# Reading a Nanobody Interface with Ribonuclease VapC

The target is ribonuclease VapC from Pseudomonadota, a member of a family of bacterial toxins that cleave RNA.

Target sequence: MRFMLDTNICIHLIQRQPPDLLACFDSLKVGEAVMSVVTLAELRHGVERDTAVRDRADMALVRLLEYLPALPFGEAQAHRYGVLAAAVKDRRRDALDRLIAAHALSLDLTLVTNNEADFAGYPGLRVENWLTDHTRRTGPG

Starting nanobody: QLQLVESGGGLVQAGGSMRLSCAASRNIDFYAMGWHRQAPGKQRELVAKIEGTSPDYADSVKGRFTISRDNTKNTVYLQMNSLKVEDTAVYYCAAERTFGEDSYWGQGTQVTVSS

Modelled complex:
């Protein structure tokens, strides 16, 4: 396991866009990218929110989970959550994002997001943005 | 560019068995893999598909054919049992990016089932 994908990145995979994000997976084996069960809860909410497309959305989520396992959140993650919440005193920070950050940190995973600012300042957290960082990997430009 | 090369085709008697292989030029972990076939004078049809660990089959081959994959070897297999004359076709390996629109095709391998 190397990467934990935030909810927004998982939505991009379901939507099959953009191509540069999708190409990042050509260097990965299944099991190297995972999600938190907190992300799964958010994705399940998205599935249940619109009954007109529920079955199609459920199939897309089932398909995503075949490639990106959802990891359980337990006591070790809860301990790390408390540390992160105490360390960053910005009351505007999203609690679900902090749960996901604590989850990634507790497993020594790099968090992948398109909103790096939402995770700024969490001690020891490694963050990558695969929607912008791919331009740095492919050279100047 | 993902390249796919089929092997294992040939001549077999009805009731016999044959295993097709498809070698990919790179990781197939995030690709849905499949086998299609085209009989003379007919349209190409899906035979079997595997997405992650979930196989799916055309009704005409269920119970006789098994698709499998080995992602450590970048290889996909089609085990064909209880072969019938109507299984005679060119068999093509196909790959579709799981989270995208790209698709790739092999050159095909001939399978001929004689009575």
């Amino acid at each position: 396991m190397r990467f934990m994908l935030d909810t927004n990145i998982c939505i991009h995979l379901i939507q099959r866009q953009p191509p540069d994000l999708l190409a990042c997976f050509d260097s990965l084996k299944v099991g190297e990218a995972v999600m938190s069960v907190v992300t799964l809860a958010e994705l399940r909410h998205g599935v249940e929110r619109d009954t007109a497309v529920r079955d199609r959305a459920d199939m897309a989520l089932v398909r995503l989970l075949e490639y990106l396992p959802a990891l359980p959140f337990g006591e070790a993650q809860a301990h790390r959550y408390g540390v992160l919440a105490a360390a960053v005193k910005d009351r505007r920070r999203d609690a679900l994002d902090r749960l996901i950050a604590a989850h990634a940190l507790s497993l020594d995973l790099t968090l992948v997001t398109n909103n790096e600012a939402d995770f700024a300042g969490y001690p020891g957290l490694r963050v990558e943005n695969w929607l912008t960082d791919h331009t740095r990997r492919t050279g100047p430009g | 560019q993902l390249q796919l090369v089929e092997s294992g085709g040939g001549l077999v008697q009805a009731g016999g068995s044959m295993r097709l292989s498809c070698a990919a030029s790179r990781n197939i972990d995030f690709y849905a893999m499949g086998w299609h076939r085209q009989a003379p004078g007919k349209q190409r049809e899906l035979v079997a598909k595997i997405e992650g660990t979930s196989p799916d089959y055309a009704d005409s081959v269920k119970g006789r054919f098994t698709i499998s994959r080995d992602n450590t070897k970048n290889t996909v297999y089609l085990q064909m049992n209880s072969l019938k004359v109507e299984d005679t076709a060119v068999y093509y390996c196909a790959a579709e990016r799981t989270f995208g629109e790209d698709s790739y095709w092999g050159q095909g391998t001939q399978v001929t089932v004689s009575s």

The target site combines helical residues, including Leu13, Phe25, Asp26, Arg63, Leu64, Glu66 and Tyr67, with the loop residues Arg16, Leu28, Lys29 and Val30. All structures and binding effects here are computed, not measured.

Each mutant is built on and compared with the parent, the best design so far. Substitutions are always in the nanobody, and numbering runs sequentially along each chain rather than following an antibody scheme.

## CDR3 and CDR1 side chains

Problem: How is binding affected by p.Phe99Val?

Solution: Very negatively, by prediction. In the parent, Phe99 of CDR3 rests against target Leu13, Leu64 and Tyr67. The mutant has no reliable pose, but valine is plausibly too small to span this hydrophobic patch.

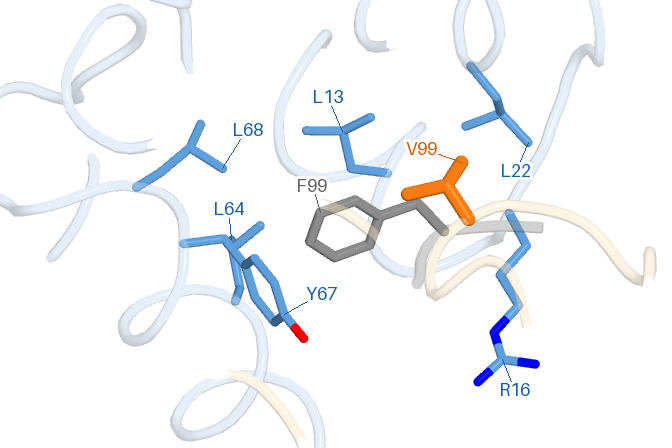
p.Phe99Val overlaid on the parent's pose, with the old side chain gray, the new one orange, and target residues including Leu13, Leu64 and Tyr67 blue. The close-ups each come from a single predicted structure, whose polar contacts are dashed; only those that persist from model to model count as bonds in the text.

Problem: Does the p.Asp29Met mutant hold the target more tightly?

Solution: Seemingly not; its predicted grip loosens greatly. Asp29 in CDR1 forms a salt bridge with target Lys29 and a hydrogen bond to the target's Val30 backbone. Methionine lacks the carboxylate suited to these bonds, and the mutant cannot be placed with confidence.

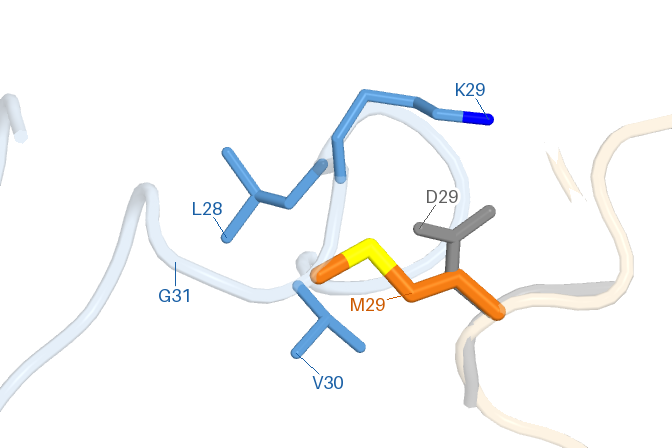
p.Asp29Met overlaid on the parent's pose, beside target Lys29 and Val30.

Problem: Is there any binding penalty from p.Phe99Arg?

Solution: Yes, a large predicted one. No dependable pose emerges. Arginine has ample length, but its charge probably suits target Leu13 and Leu64 far less than a nonpolar ring does.

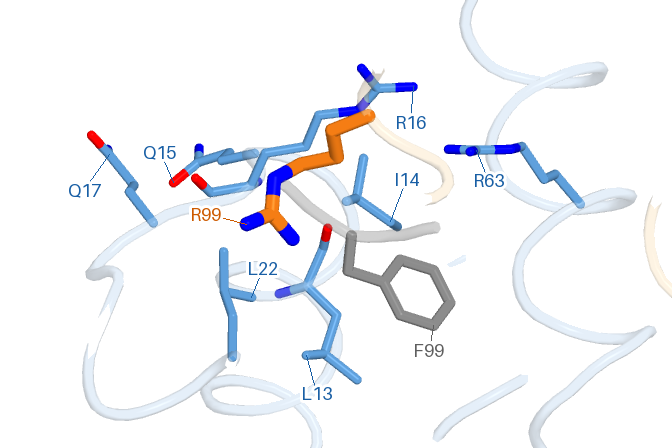
p.Phe99Arg overlaid on the parent's pose, near target Leu13, Arg16 and Arg63.

Problem: Should p.Phe30Pro + p.Arg97Ser be avoided?

Solution: Yes, computed binding drops sharply. Phe30 of CDR1 nestles among target Phe25, Leu28, Val30 and Tyr67, while Arg97 of CDR3 pairs with target Asp26. The mutant's placement is uncertain, and losing the ring, the charge or both could be responsible.

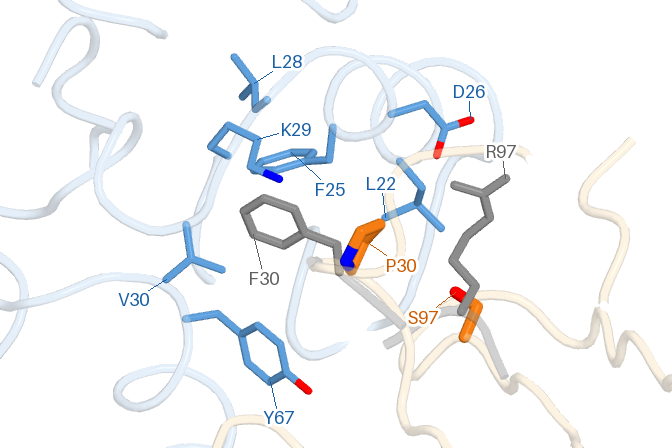
p.Phe30Pro + p.Arg97Ser overlaid on the parent's pose, near target Phe25, Asp26 and Tyr67.

## CDR2 and the other loops

Problem: What does p.Gly52Leu do to binding?

Solution: It improves predicted binding greatly, and this mutant becomes the parent. Gly52 in CDR2 offers only a backbone hydrogen bond to target Tyr67. Leucine instead lies against target Val30, Glu66 and Tyr67, probably burying more nonpolar surface. Elsewhere, binder Asn27 meets target Lys29, and binder Glu101 gains a salt bridge to target Arg16.

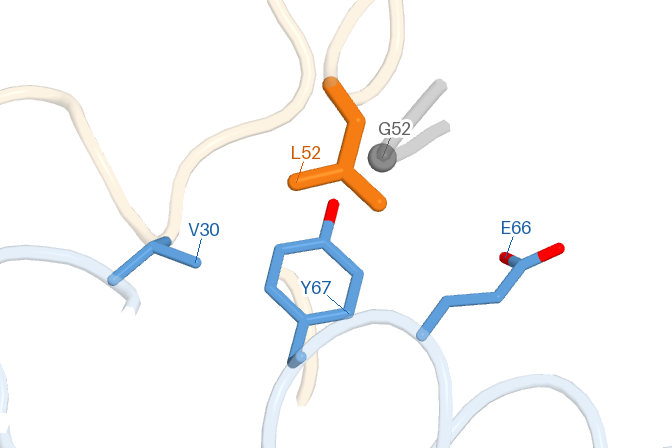
p.Gly52Leu beside target Val30, Glu66 and Tyr67.

Problem: Does p.Ser54Arg + p.Glu101Tyr tighten the nanobody's hold?

Solution: Seemingly yes; modelled binding improves, and both substitutions carry forward. Ser54 in CDR2 has no lasting contact, whereas arginine reaches target Glu66 to form a salt bridge. In CDR3, Tyr101 trades glutamate's salt bridge with target Arg16 for packing against it. Either substitution could supply the gain, which comes even though binder Leu52 loses touch with target Val30.

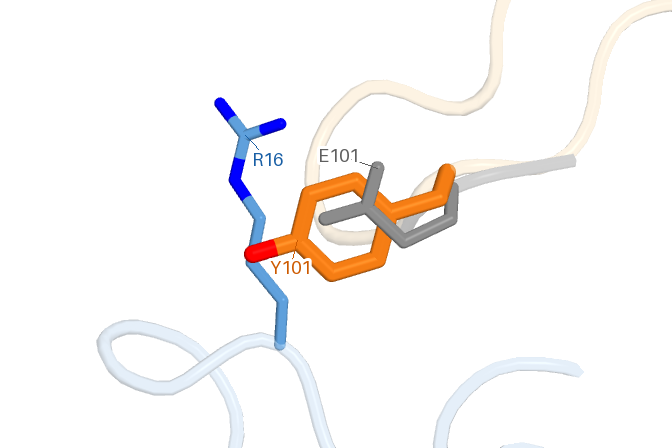
The p.Glu101Tyr substitution beside target Arg16.

Problem: Does p.Tyr31Phe + p.Leu52Gly carry a binding penalty?

Solution: Yes, a heavy one is predicted. Phe31 in CDR1 still touches target Asp26 but loses tyrosine's hydrogen bond to it. Gly52 gives up packing against target Glu66 and Tyr67 for a backbone hydrogen bond. Leucine's earlier benefit suggests that its removal matters, though the hydroxyl may matter too.

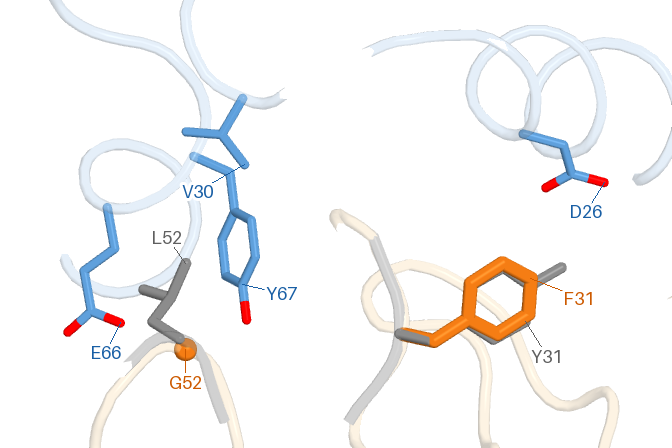
p.Tyr31Phe + p.Leu52Gly with target Asp26, Glu66 and Tyr67.

## Around target Tyr67, Asp26 and Lys29

Problem: Should a designer steer clear of p.Tyr31Phe + p.Thr98Pro?

Solution: Yes, expected binding falls steeply. Binder Phe31 now only grazes target Asp26. Pro98 in CDR3 keeps a backbone hydrogen bond with target Arg63 and still leans on target Tyr67, but loses threonine's hydrogen bond to that tyrosine. Proline may also constrain the loop; neither substitution can be blamed alone.

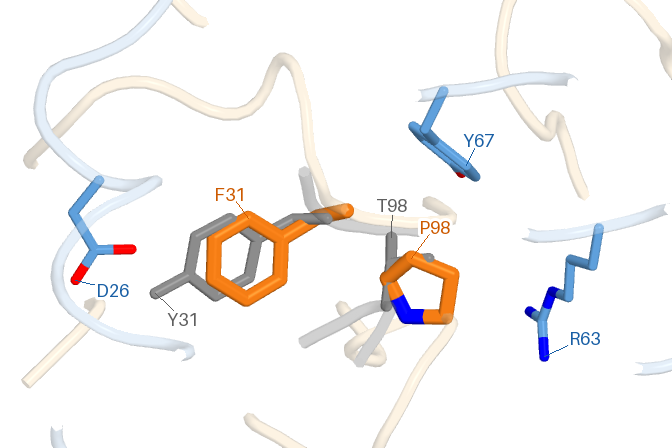
p.Tyr31Phe + p.Thr98Pro with target Asp26, Arg63 and Tyr67.

Problem: How does binding respond to p.Glu51Phe?

Solution: It is predicted to weaken greatly. Glu51 in CDR2 makes a salt bridge with target Arg63 and a hydrogen bond with target Tyr67. Phenylalanine can supply neither and adds bulk, which may explain why no trustworthy pose is found.

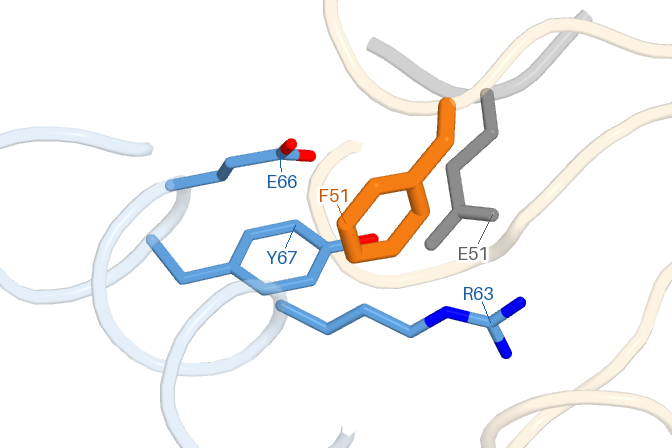
p.Glu51Phe near target Arg63, Glu66 and Tyr67.

Problem: Does p.Asp29Met give the current parent a firmer grip?

Solution: Seemingly not; the computed grip is much looser. Methionine still rests on target Lys29 and Val30, but the salt bridge and hydrogen bond disappear, as do binder Asn27's contacts with target Lys29. Packing alone appears insufficient here.

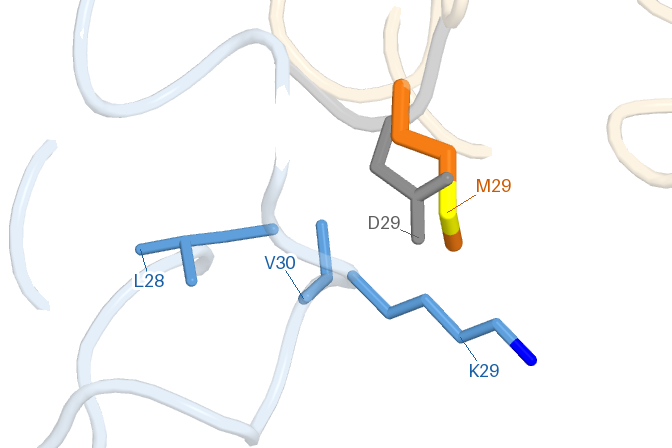
p.Asp29Met beside target Leu28, Lys29 and Val30.

Problem: Is there any binding cost to p.Thr98Val?

Solution: None; it is a predicted bonus, and this mutant becomes the parent. Valine loses the hydrogen bonds with target Arg63 and Tyr67 but packs against both. A nonpolar group of threonine's shape apparently fits better, even though binder Glu51 now sits near the like charge of target Glu66.

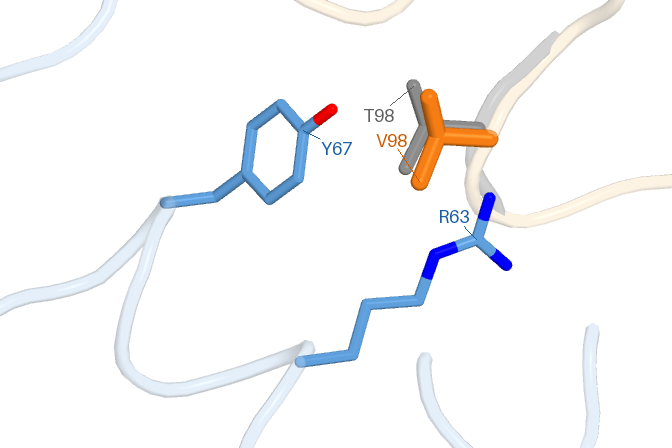
p.Thr98Val beside target Arg63 and Tyr67.

Problem: Is p.Asp29Thr + p.Tyr101Asp one to avoid?

Solution: Yes, modelled binding is far weaker. Binder Thr29 stays against target Lys29 and Val30 without aspartate's polar bonds, and framework Asn71 loses its backbone hydrogen bond to target Lys29. Binder Asp101 replaces packing with a salt bridge to target Arg16. The loss fits the earlier results at binder position 29, although both substitutions may contribute.

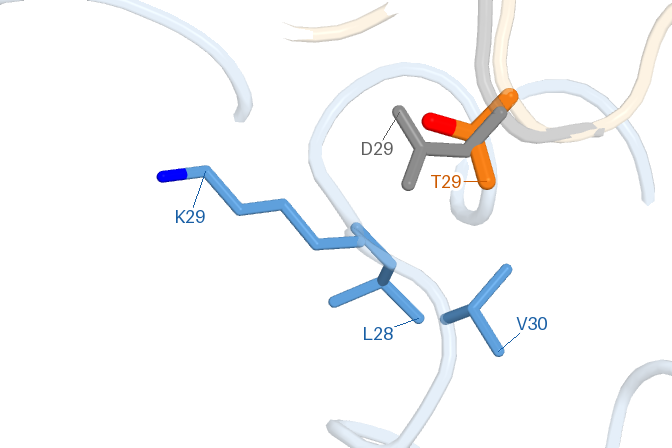
The p.Asp29Thr substitution beside target Leu28, Lys29 and Val30.

## CDR2 and CDR3 against the helices

Problem: How is binding affected by p.Arg54Ser + p.Val98Thr?

Solution: Negatively, by prediction. Binder Ser54 loses the salt bridge to target Glu66, while Thr98 regains hydrogen bonds with target Arg63 and Tyr67. Undoing the favorable valine could account for the decline, so Arg54's own worth remains unsettled.

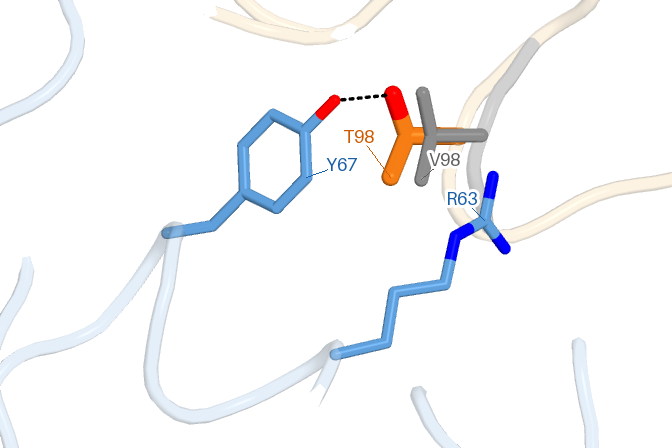
The p.Val98Thr substitution beside target Arg63 and Tyr67.

Problem: Does the p.Leu52Val + p.Val98Asp mutant cling more tightly?

Solution: Seemingly not; its predicted hold is far weaker. Both parent residues press against target Tyr67. Shortening one and charging the other may spoil that packing, but the mutant's pose is too uncertain to tell.

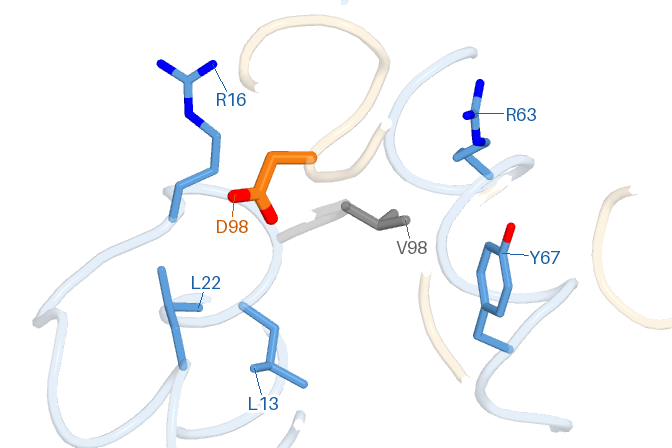
The p.Val98Asp substitution near target Arg16, Arg63 and Tyr67.

Problem: Is binding penalized by p.Phe99Asn?

Solution: Yes, the computed penalty is large. Asparagine touches target Leu13 and hydrogen-bonds to its backbone, but loses the ring's contacts with target Leu64 and Tyr67. The new bond apparently cannot replace that hydrophobic coverage.

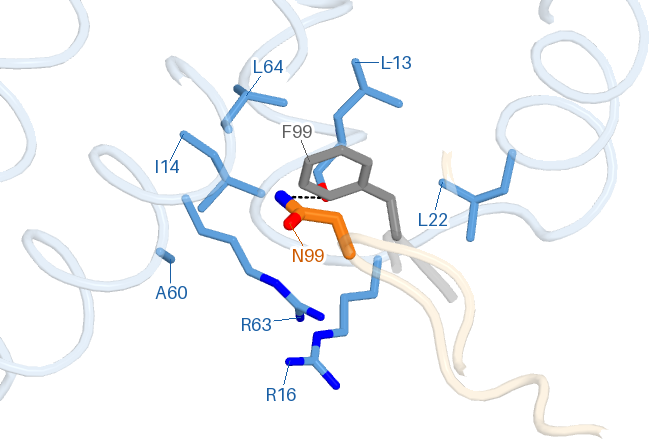
p.Phe99Asn near target Leu13, Arg63 and Leu64.

## The whole interface

The best design carries p.Gly52Leu + p.Ser54Arg + p.Thr98Val + p.Glu101Tyr and is predicted to bind far better than the start.

Final sequence: QLQLVESGGGLVQAGGSMRLSCAASRNIDFYAMGWHRQAPGKQRELVAKIELTRPDYADSVKGRFTISRDNTKNTVYLQMNSLKVEDTAVYYCAAERVFGYDSYWGQGTQVTVSS

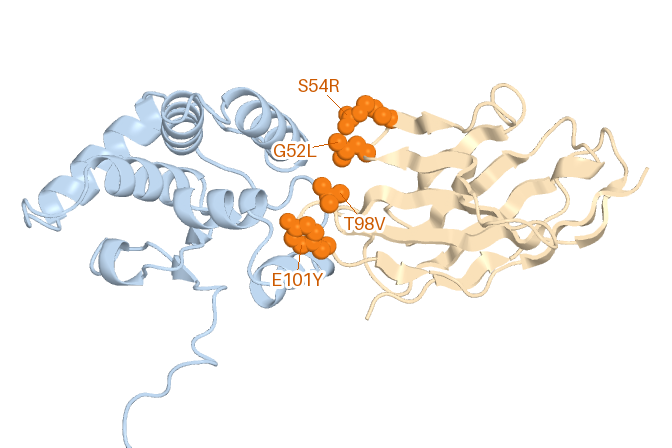
The final complex, with the target pale blue, the nanobody pale orange and side chains that differ from the start as orange spheres.

The predictions favor nonpolar packing around target Tyr67: an aromatic ring at binder position 99, leucine at 52 and valine at 98. They also favor acidic side chains at binder positions 29 and 51, facing target Lys29 and Arg63 respectively.

Support for other binder residues is less direct, because they change only in pairs. These are Phe30 in the hydrophobic patch, Tyr31 and Arg97 at target Asp26, Arg54 at target Glu66, and Tyr101 against target Arg16.

In the binder, the predictions argue against small, polar or positively charged replacements for Phe99, glycine at 52, and uncharged replacements for Asp29 or Glu51. Extra hydrogen bonds at positions 98 and 99 are not expected to repay the loss of well-fitted nonpolar packing.